# A helical minibinder against the PHA synthase PhaC

A proline sits in the loop just beyond a short, greasy helix of the target, and side chains from two binder helices close around it. The target is PhaC, the PHA synthase of Chryseobacterium, and the binder is an 89-residue minibinder. Every structure and every effect on binding described here is computed, not measured.

Target sequence: MKTKLSIIALCISLIIFGQESLKIKSSLLTVNPQKIIRNTNGFNVGILDDYQKQRINGINFQINPLTLLYPLIPQAISVPTENKSTVTVNGLHLSTGGMMDGKKLNGLGISMYHHSRTTNGFSVNFFNNTSGDLNGFHISGFANSSEKGIGLNMAFLGNDSNDFKGLQISMCNESEKMRGVQIGLVNKTKNLRGLQFGLWNVNEKRKFPIINWNFKSKKNKS

Starting binder: GIDEFIEKLEELIEEAEELSVEELIDEVMEAWEEALADAMEAAGDHSPLHFGNNIAPARFTASMLLNGFPNYKREVLELIRDFVKAAQQ

The predicted pose of the binder on its target:
């Protein structure tokens, strides 16, 4: 692994003009940092998923071509756990995918596949997004899946969440708990406060075509 | 489960030259869907939406590989099998 990373890092270094320090201390520029705790205040390049326990304030590029094959494994994809999600990116994250242990992203993410413990801001994901807390505006080519979300989730095939507030737009929108609006072909929510627009809409009150709703507050016993 | 998916891939590797790319994609995806359904049931996840969301990226990937390398059908299937075997460990 290190030999492959060294070759790629060398090629990237040929593009970088005279930095006064490429040293670990200031961390203006890093390539797959090996130290356990590091702040990068500038620019990081990650090759494969060989870095952990990092804080990147600025721009993070990540390339892991093996992640493109990951959907061929027939297994349930789970949301990354807090204790495994040790990388934080504050700013811009550009990635092919990977980081299956997750990350915390505050800012803008552009990825083929996105896996996070927490994302706050904007993401555009060409395929799938699987996140724990997914807040803001998120657009995916196939699907957005989250444990919790606030804002706007837009996808071609599906949006699902255990607890979502805001707007879901896709062919199939499904939530355990939904506060807001689902727009799609099929919309399903077990506990809805809001509206569903679609060919077939299911909530705890009724199943109904075209438009469905529930605004009744649950008195809260449980 | 995954073992049955791997077994099907080994069958398709033997038949690779006799099947078209489209037929191979359909066969891979049929086995994949069956294995995923078993995995989701074992994990207690019965949501059809999660199943559907996983199918599309898997089919896209299989299609990209087999249509992208149509003269290497056997080799692509071997890559898929070997990758899934490695991940099983």
């Amino acid at each position: 692994m290190k030999t492959k990373l060294s070759i790629i890092a060398l090629c990237i270094s040929l593009i970088i003009f005279g930095q006064e320090s490429l040293k670990i201390k200031s961390s203006l520029l890093t390539v797959n940092p090996q130290k356990i705790i590091r702040n990068t205040n500038g620019f990081n390049v990650g090759i494969l998923d060989d870095y952990q326990k990092q804080r990147i304030n600025g721009i993070n590029f990540q390339i892991n071509p093996l992640t493109l094959l990951y959907p061929l494994i027939p297994q349930a994809i789970s949301v990354p756990t807090e204790n495994k999600s040790t990388v934080t990116v504050n700013g811009l994250h550009l990635s092919t995918g990977g980081m299956m242990d997750g990350k915390k992203l505050n800012g803008l993410g552009i990825s083929m596949y996105h896996h996070s413990r927490t994302t706050n801001g904007f993401s555009v994901n060409f395929f799938n997004n699987t996140s724990g807390d997914l807040n803001g505006f998120h657009i995916s080519g196939f699907a957005n899946s989250s444990e919790k979300g606030i804002g706007l989730n837009m996808a071609f095939l599906g949006n699902d969440s255990n607890d979502f507030k805001g707007l879901q737009i896709s062919m199939c929108n499904e939530s355990e708990k939904m506060r807001g609006v689902q727009i799609g072909l099929v919309n399903k929510t077990k506990n809805l406060r809001g509206l569903q627009f679609g060919l077939w809409n299911v909530n705890e009150k009724r199943k109904f075509p075209i438009i469905n709703w529930n605004f009744k507050s649950k008195k809260n016993k449980s | 489960g995954i073992d049955e998916f791997i077994e099907k891939l080994e069958e398709l590797i033997e038949e690779a030259e006799e099947l078209s790319v489209e037929e191979l994609i359909d066969e891979v995806m049929e086995a994949w869907e069956e294995a995923l359904a078993d995995a989701m049931e074992a994990a207690g996840d019965h949501s059809p939406l999660h199943f559907g969301n996983n199918i599309a990226p898997a089919r896209f990937t299989a299609s990209m590989l087999l249509n992208g390398f149509p003269n290497y059908k056997r080799e692509v299937l071997e890559l898929i099998r070997d990758f899934v075997k490695a991940a099983q460990q």

That proline is target P74, met at the start by binder I2 and F5 on helix 1 and W32, A35 and L36 on helix 2. The target's short helix, L66 to L72, lies mainly against binder helices 3 and 4. Helix 3 also runs past the target's aromatic pair, F127 and F142, toward its acidic D160.

## Helix 3, from the acidic edge to the aromatic pair

With the first mutant, H to D at position 50, predicted binding is essentially unaffected. Binder H50 only grazes target S145 and D160, so there is probably little to lose. The aspartate brings a like charge near D160, while binder N53 gains a backbone hydrogen bond to target N128, and these effects may offset each other. The starting design remains the running best.

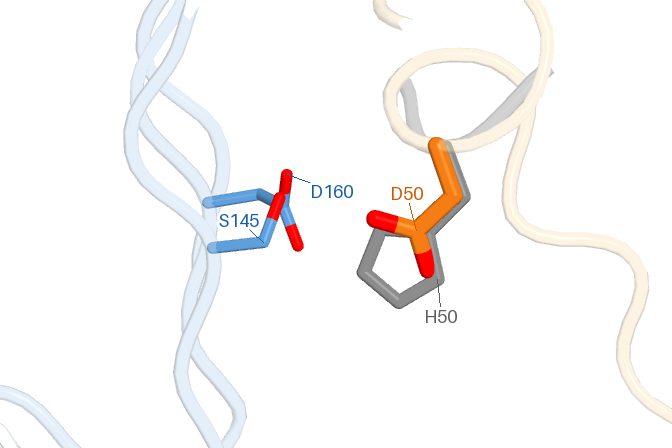
H to D at position 50 beside target S145 and D160, with the old side chain gray, the new one orange and target residues blue. Only one of the repeated predictions is pictured each time, with dashes for its possible hydrogen bonds; a bond that most other predictions lack is treated as absent in the text.

Applied to the running best, F to R at position 60 strongly disfavors predicted binding. Binder F60 rests against target F127 and F142, whereas the arginine mutant cannot be placed reliably on the target. The likely trouble is that a charged group is costly to bury between nonpolar rings. F60 stays.

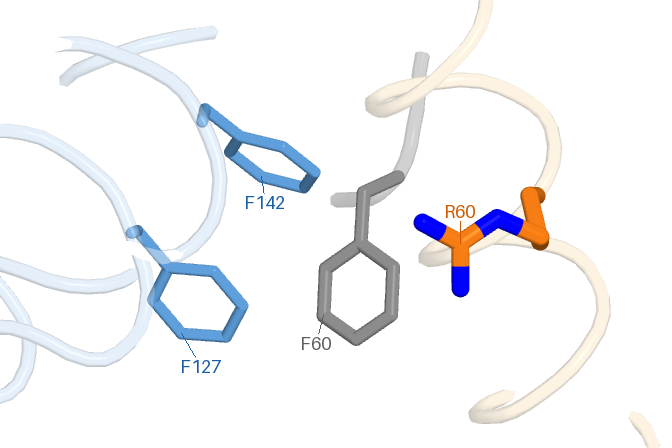
F to R at position 60, with the mutant laid onto the earlier design's pose beside target F127 and F142.

## Around the proline and the short helix

The call for I to R at position 2 is that predicted binding goes up. On helix 1, the isoleucine lies against target P74, while the arginine only brushes I73, P74 and Q75. These lighter contacts do not explain the gain, although a polar residue may suit the rim of the interface. R2 is carried forward.

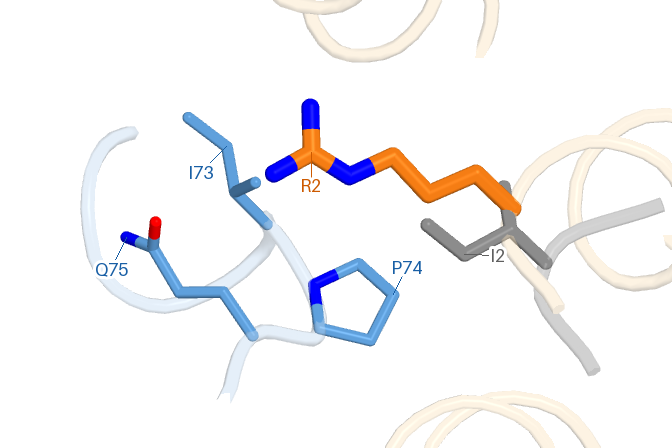
I to R at position 2, near target I73, P74 and Q75.

Once A to M at position 35 and T to I at position 61 are made together, binding is expected to fall far below that of the running best. Binder M35 keeps the alanine's contact with target P74, and I61 reaches target P71 and F127 as well as the L72 that threonine meets. Binder L36, however, loses target Q75. Extra bulk may be crowding a close fit, but neither edit can be blamed alone, and both are dropped.

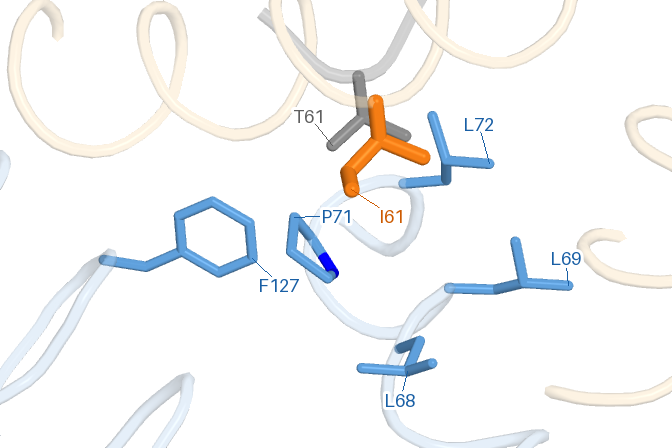
T to I at position 61, among target L68, L69, P71, L72 and F127.

Change F to Y at position 83, and the binder's predicted hold on the target tightens. Either ring, projecting from helix 4, lies across target L66, L69, Y70 and I73. The hydroxyl might make a partly exposed ring edge more comfortable in water, but the unchanged contacts offer no explanation. Y83 joins the running best.

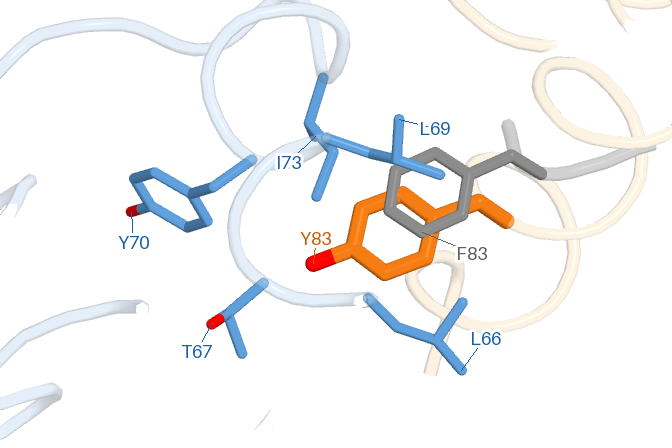
F to Y at position 83, with target L66, T67, L69, Y70 and I73.

As for W to Y at position 32 together with G to A at position 52, predicted binding improves. Binder Y32 still sits against target L72 and P74, but its hydrogen bond goes to the backbone of P71, where the tryptophan's goes to that of L72. Binder position 52 skims target L157 either way, though alanine generally steadies a helix better than glycine. Elsewhere, binder L49 picks up target C172, and binder N54 gains a hydrogen bond to the backbone of target Q75. The credit cannot be divided, and both edits are carried forward.

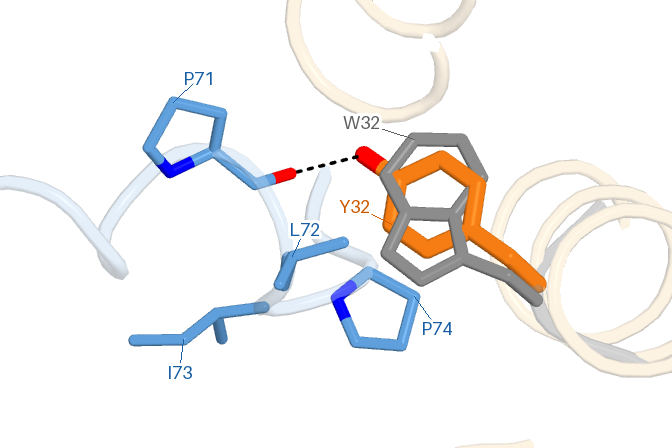
W to Y at position 32, alongside target P71, L72, I73 and P74.

Made on this new running best, R to H at position 2 is neutral for predicted binding. Histidine settles against target P74, which arginine only brushes, yet the closer contact brings no advantage. That fits the idea that polarity matters more than packing at this spot. R2 stays.

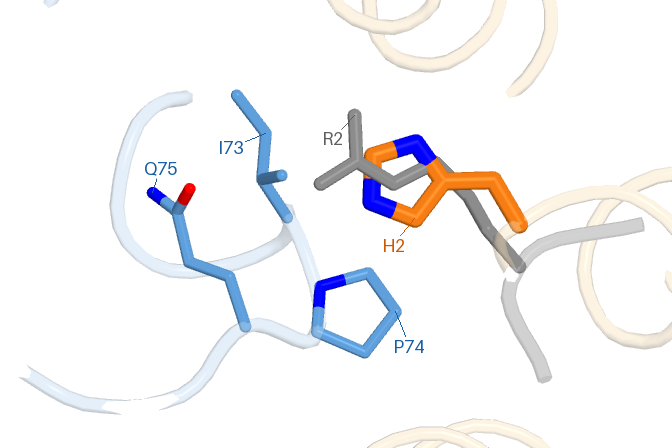
R to H at position 2, near target I73, P74 and Q75.

## Along helix 3 and across to helix 4

For N to Q at position 54, the prediction is that binding stays flat. The longer amide keeps the hydrogen bond to the backbone of target Q75, and it both bonds to the backbone of I77 and leans against that residue. Binder V84 gains target I73, but binder H50 loses I77, so the result looks like a trade of contacts. N54 is retained.

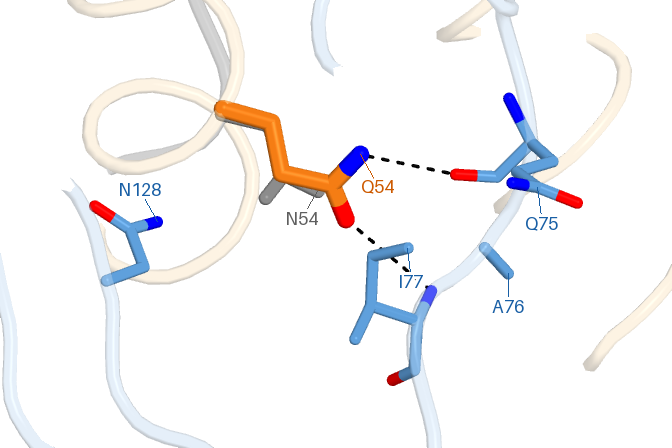
N to Q at position 54, with target Q75, A76, I77 and N128.

With L to I at position 65 in place, binding is expected to stay level with the running best. Leucine meets target L69 squarely, while isoleucine, branching closer to the backbone, hardly reaches it. That contact seems to have some slack, perhaps because binder Y83 also covers L69. The edit is not kept.

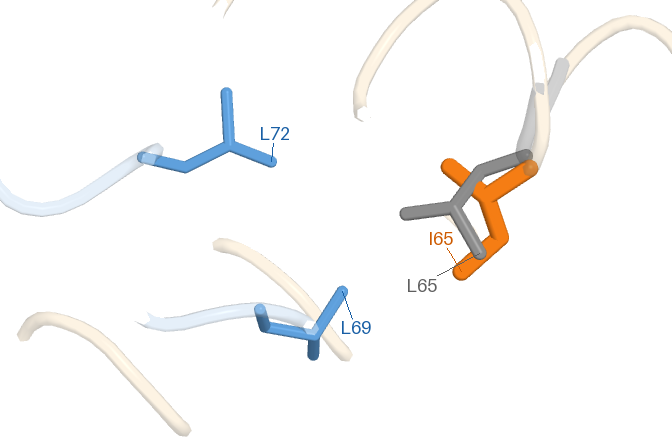
L to I at position 65, next to target L69 and L72.

Change L to G at position 49 and F to H at position 60, and the modelled hold loosens. Binder L49 lies against target C172 and E174, and glycine leaves only a faint contact with E174. Binder H60 still meets target F127 and F142, but with a smaller, more polar ring. Lost packing, a floppier helix or a poorer match to the aromatic pair could each contribute. Neither edit goes forward.

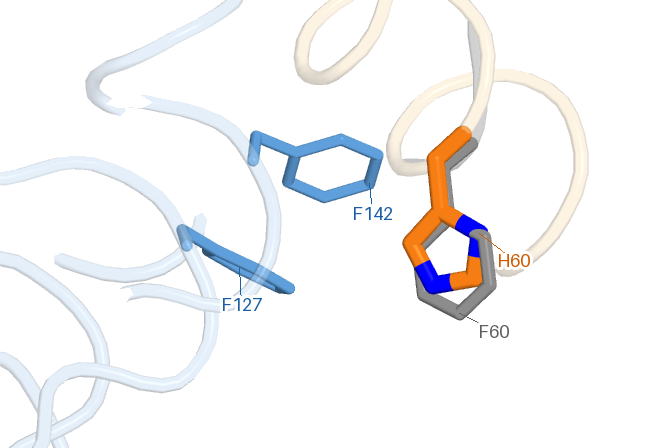
F to H at position 60, against target F127 and F142.

In the case of P to Q at position 57 with Y to F at position 83, predicted binding is about unchanged. Binder Q57 keeps the proline's contacts with target P71 and F142, adds F127 and N128, and hydrogen bonds to both the backbone and side chain of N128. Binder S47 gains a hydrogen bond to target E174, while binder N53 swaps its backbone bond to N128 for a side-chain one and loses target A143.

Binder F83 touches the same residues as Y83. Since it undoes an earlier gain, Q57 may be compensating, but the pair cannot establish that. The running best keeps P57 and Y83.

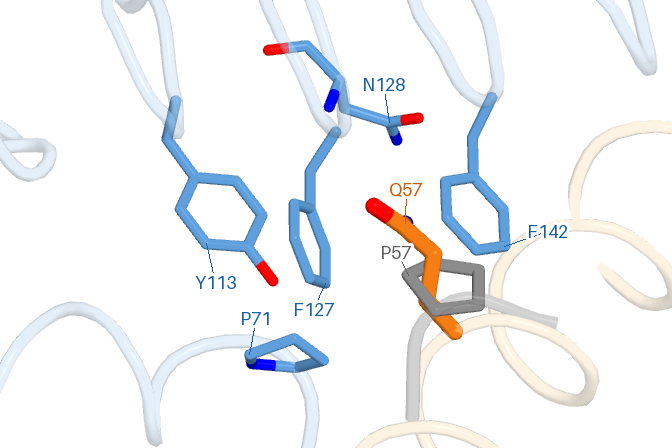
P to Q at position 57, among target P71, Y113, F127, N128 and F142.

Introduced into the running best, A to G at position 62 is computed to be neutral for binding. Both residues are only just within reach of target L72, so the methyl group probably contributes little to the interface. Binder V84 gains a contact with target I73 without evident benefit. A62 stays.

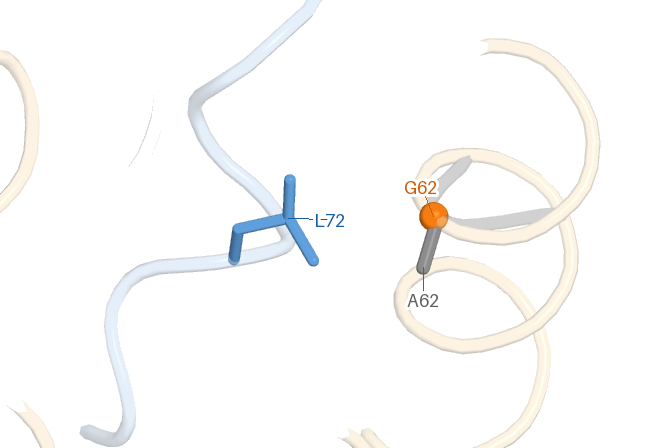
A to G at position 62, near target L72.

The call on F to Y at position 60 is that predicted binding is flat. Tyrosine lies against target F127 and F142 as phenylalanine does. Unlike arginine, it preserves the uncharged six-membered ring, which is probably what this patch responds to. F60 remains.

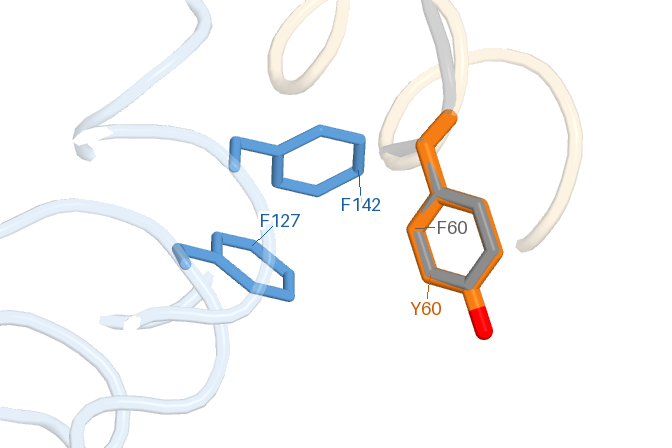
F to Y at position 60, against target F127 and F142.

When N to Q at position 54 is combined with Y to V at position 83, binding is expected to roughly match the running best. Binder Q54 keeps the bond to the backbone of target Q75 and adds contact with I77. Binder V83 holds on to target L69 and I73 but gives up L66 and Y70. A ring at position 83 therefore seems dispensable, at least alongside Q54, which is neutral by itself. Neither edit is adopted.

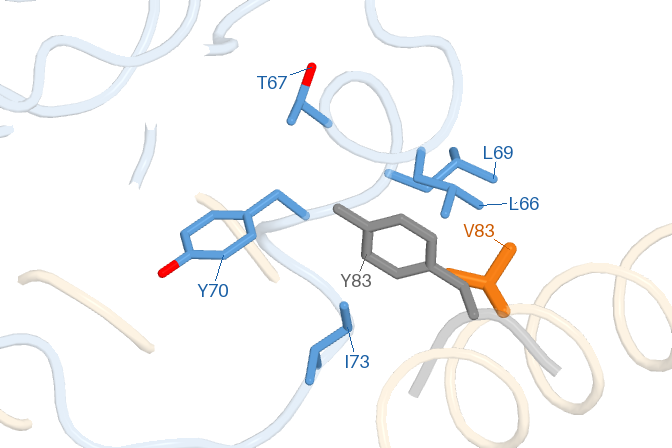
Y to V at position 83, with target L66, T67, L69, Y70 and I73.

## The proline loop and the neighboring strands

Change A to Q at position 35 and N to W at position 53, and the predicted grip is looser. Binder Q35 still touches target P74. Binder W53 keeps the backbone hydrogen bond to target N128 and the contact with A143, and spreads over L157, G158, N159 and D160. Meanwhile binder N54 loses its bond to target Q75, and binder F60 leaves target F142. One or both larger side chains may be levering the binder off its existing contacts. Both edits are discarded.

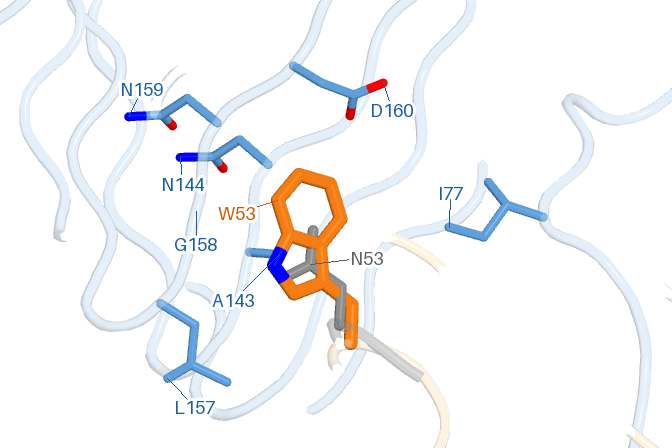
N to W at position 53, with target I77, A143, N144, L157, G158, N159 and D160.

With F to R at position 5, predicted binding suffers. The phenylalanine on helix 1 covers target P74, and arginine exchanges that contact for a hydrogen bond to the backbone of target L72. Binder L36 and A39 also come away from target Q75, and binder N54 loses its bond there. Aromatic faces pair well with proline rings, and removing this one appears to unsettle the fit along the loop. F5 stays.

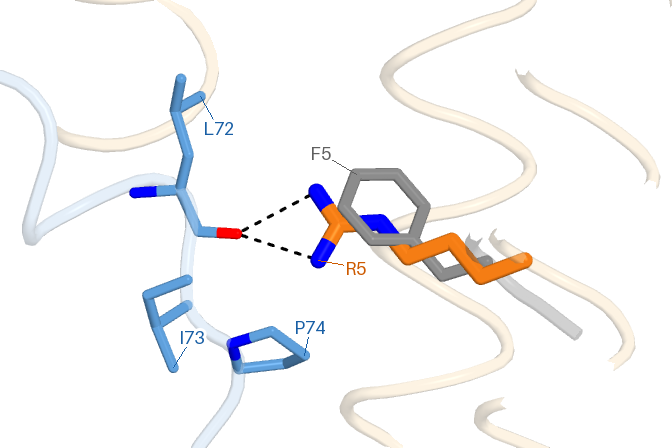
F to R at position 5, beside target L72, I73 and P74.

Applied together to the running best, H to V at position 50 and F to L at position 60 disfavor predicted binding. In this background binder H50 lies against target I77 and D160 and hydrogen bonds to D160, whereas valine scarcely reaches the aspartate. Binder L60 still contacts target F127 and F142, though without a ring. Binder Y32 and A58 gain packing against target P71, but binder M40 loses target A76 and binder N54 loses its bond to target Q75. The missing hydrogen bonds or the missing ring could be responsible, and neither edit is kept.

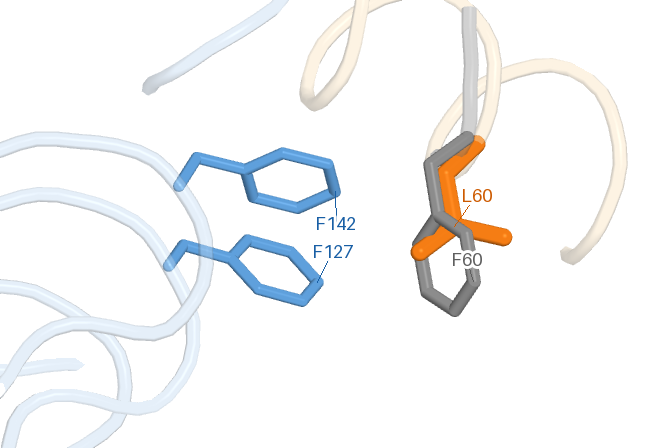
F to L at position 60, against target F127 and F142.

## The whole interface

The best design overall carries I to R at position 2, W to Y at position 32, G to A at position 52 and F to Y at position 83. Its predicted binding is far better than that of the start, and its interface is modelled with confidence.

Final binder: GRDEFIEKLEELIEEAEELSVEELIDEVMEAYEEALADAMEAAGDHSPLHFANNIAPARFTASMLLNGFPNYKREVLELIRDYVKAAQQ

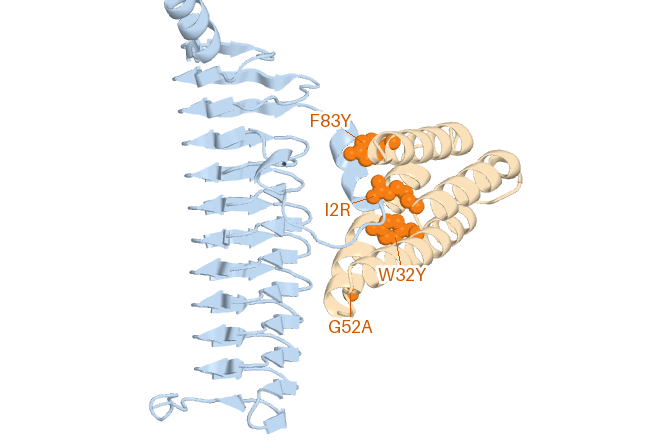
The final complex, with the target pale blue, the binder pale orange and the side chains that differ from the start as orange spheres.

The predictions favor a close, mostly nonpolar collar around target P74, made of an aromatic at binder position 5 together with Y32, A35 and L36. Binder Y32 and N54 add hydrogen bonds to the target backbone, and glutamine serves about as well at 54. The advantage of Y32 is seen only together with A52. At the rim, position 2 does better with arginine than with isoleucine, and histidine is comparable to arginine.

Against target F127 and F142, the predictions favor phenylalanine or tyrosine at binder position 60. Along the target's short helix, tyrosine at binder position 83 beats phenylalanine as a single edit, though phenylalanine and valine each hold level when paired with another edit. Binder L49 and H50, facing target C172, E174 and D160, seem worth keeping, although the evidence comes from paired edits and H50 is replaceable in the starting design.

The clearest thing to avoid is arginine in place of the ring at binder position 5 or 60. Extra bulk at 35, combined with more at 53 or 61, is also disfavored. Those mutants reach new target residues while losing established contacts, so a larger footprint is a poor guide to predicted binding at this site.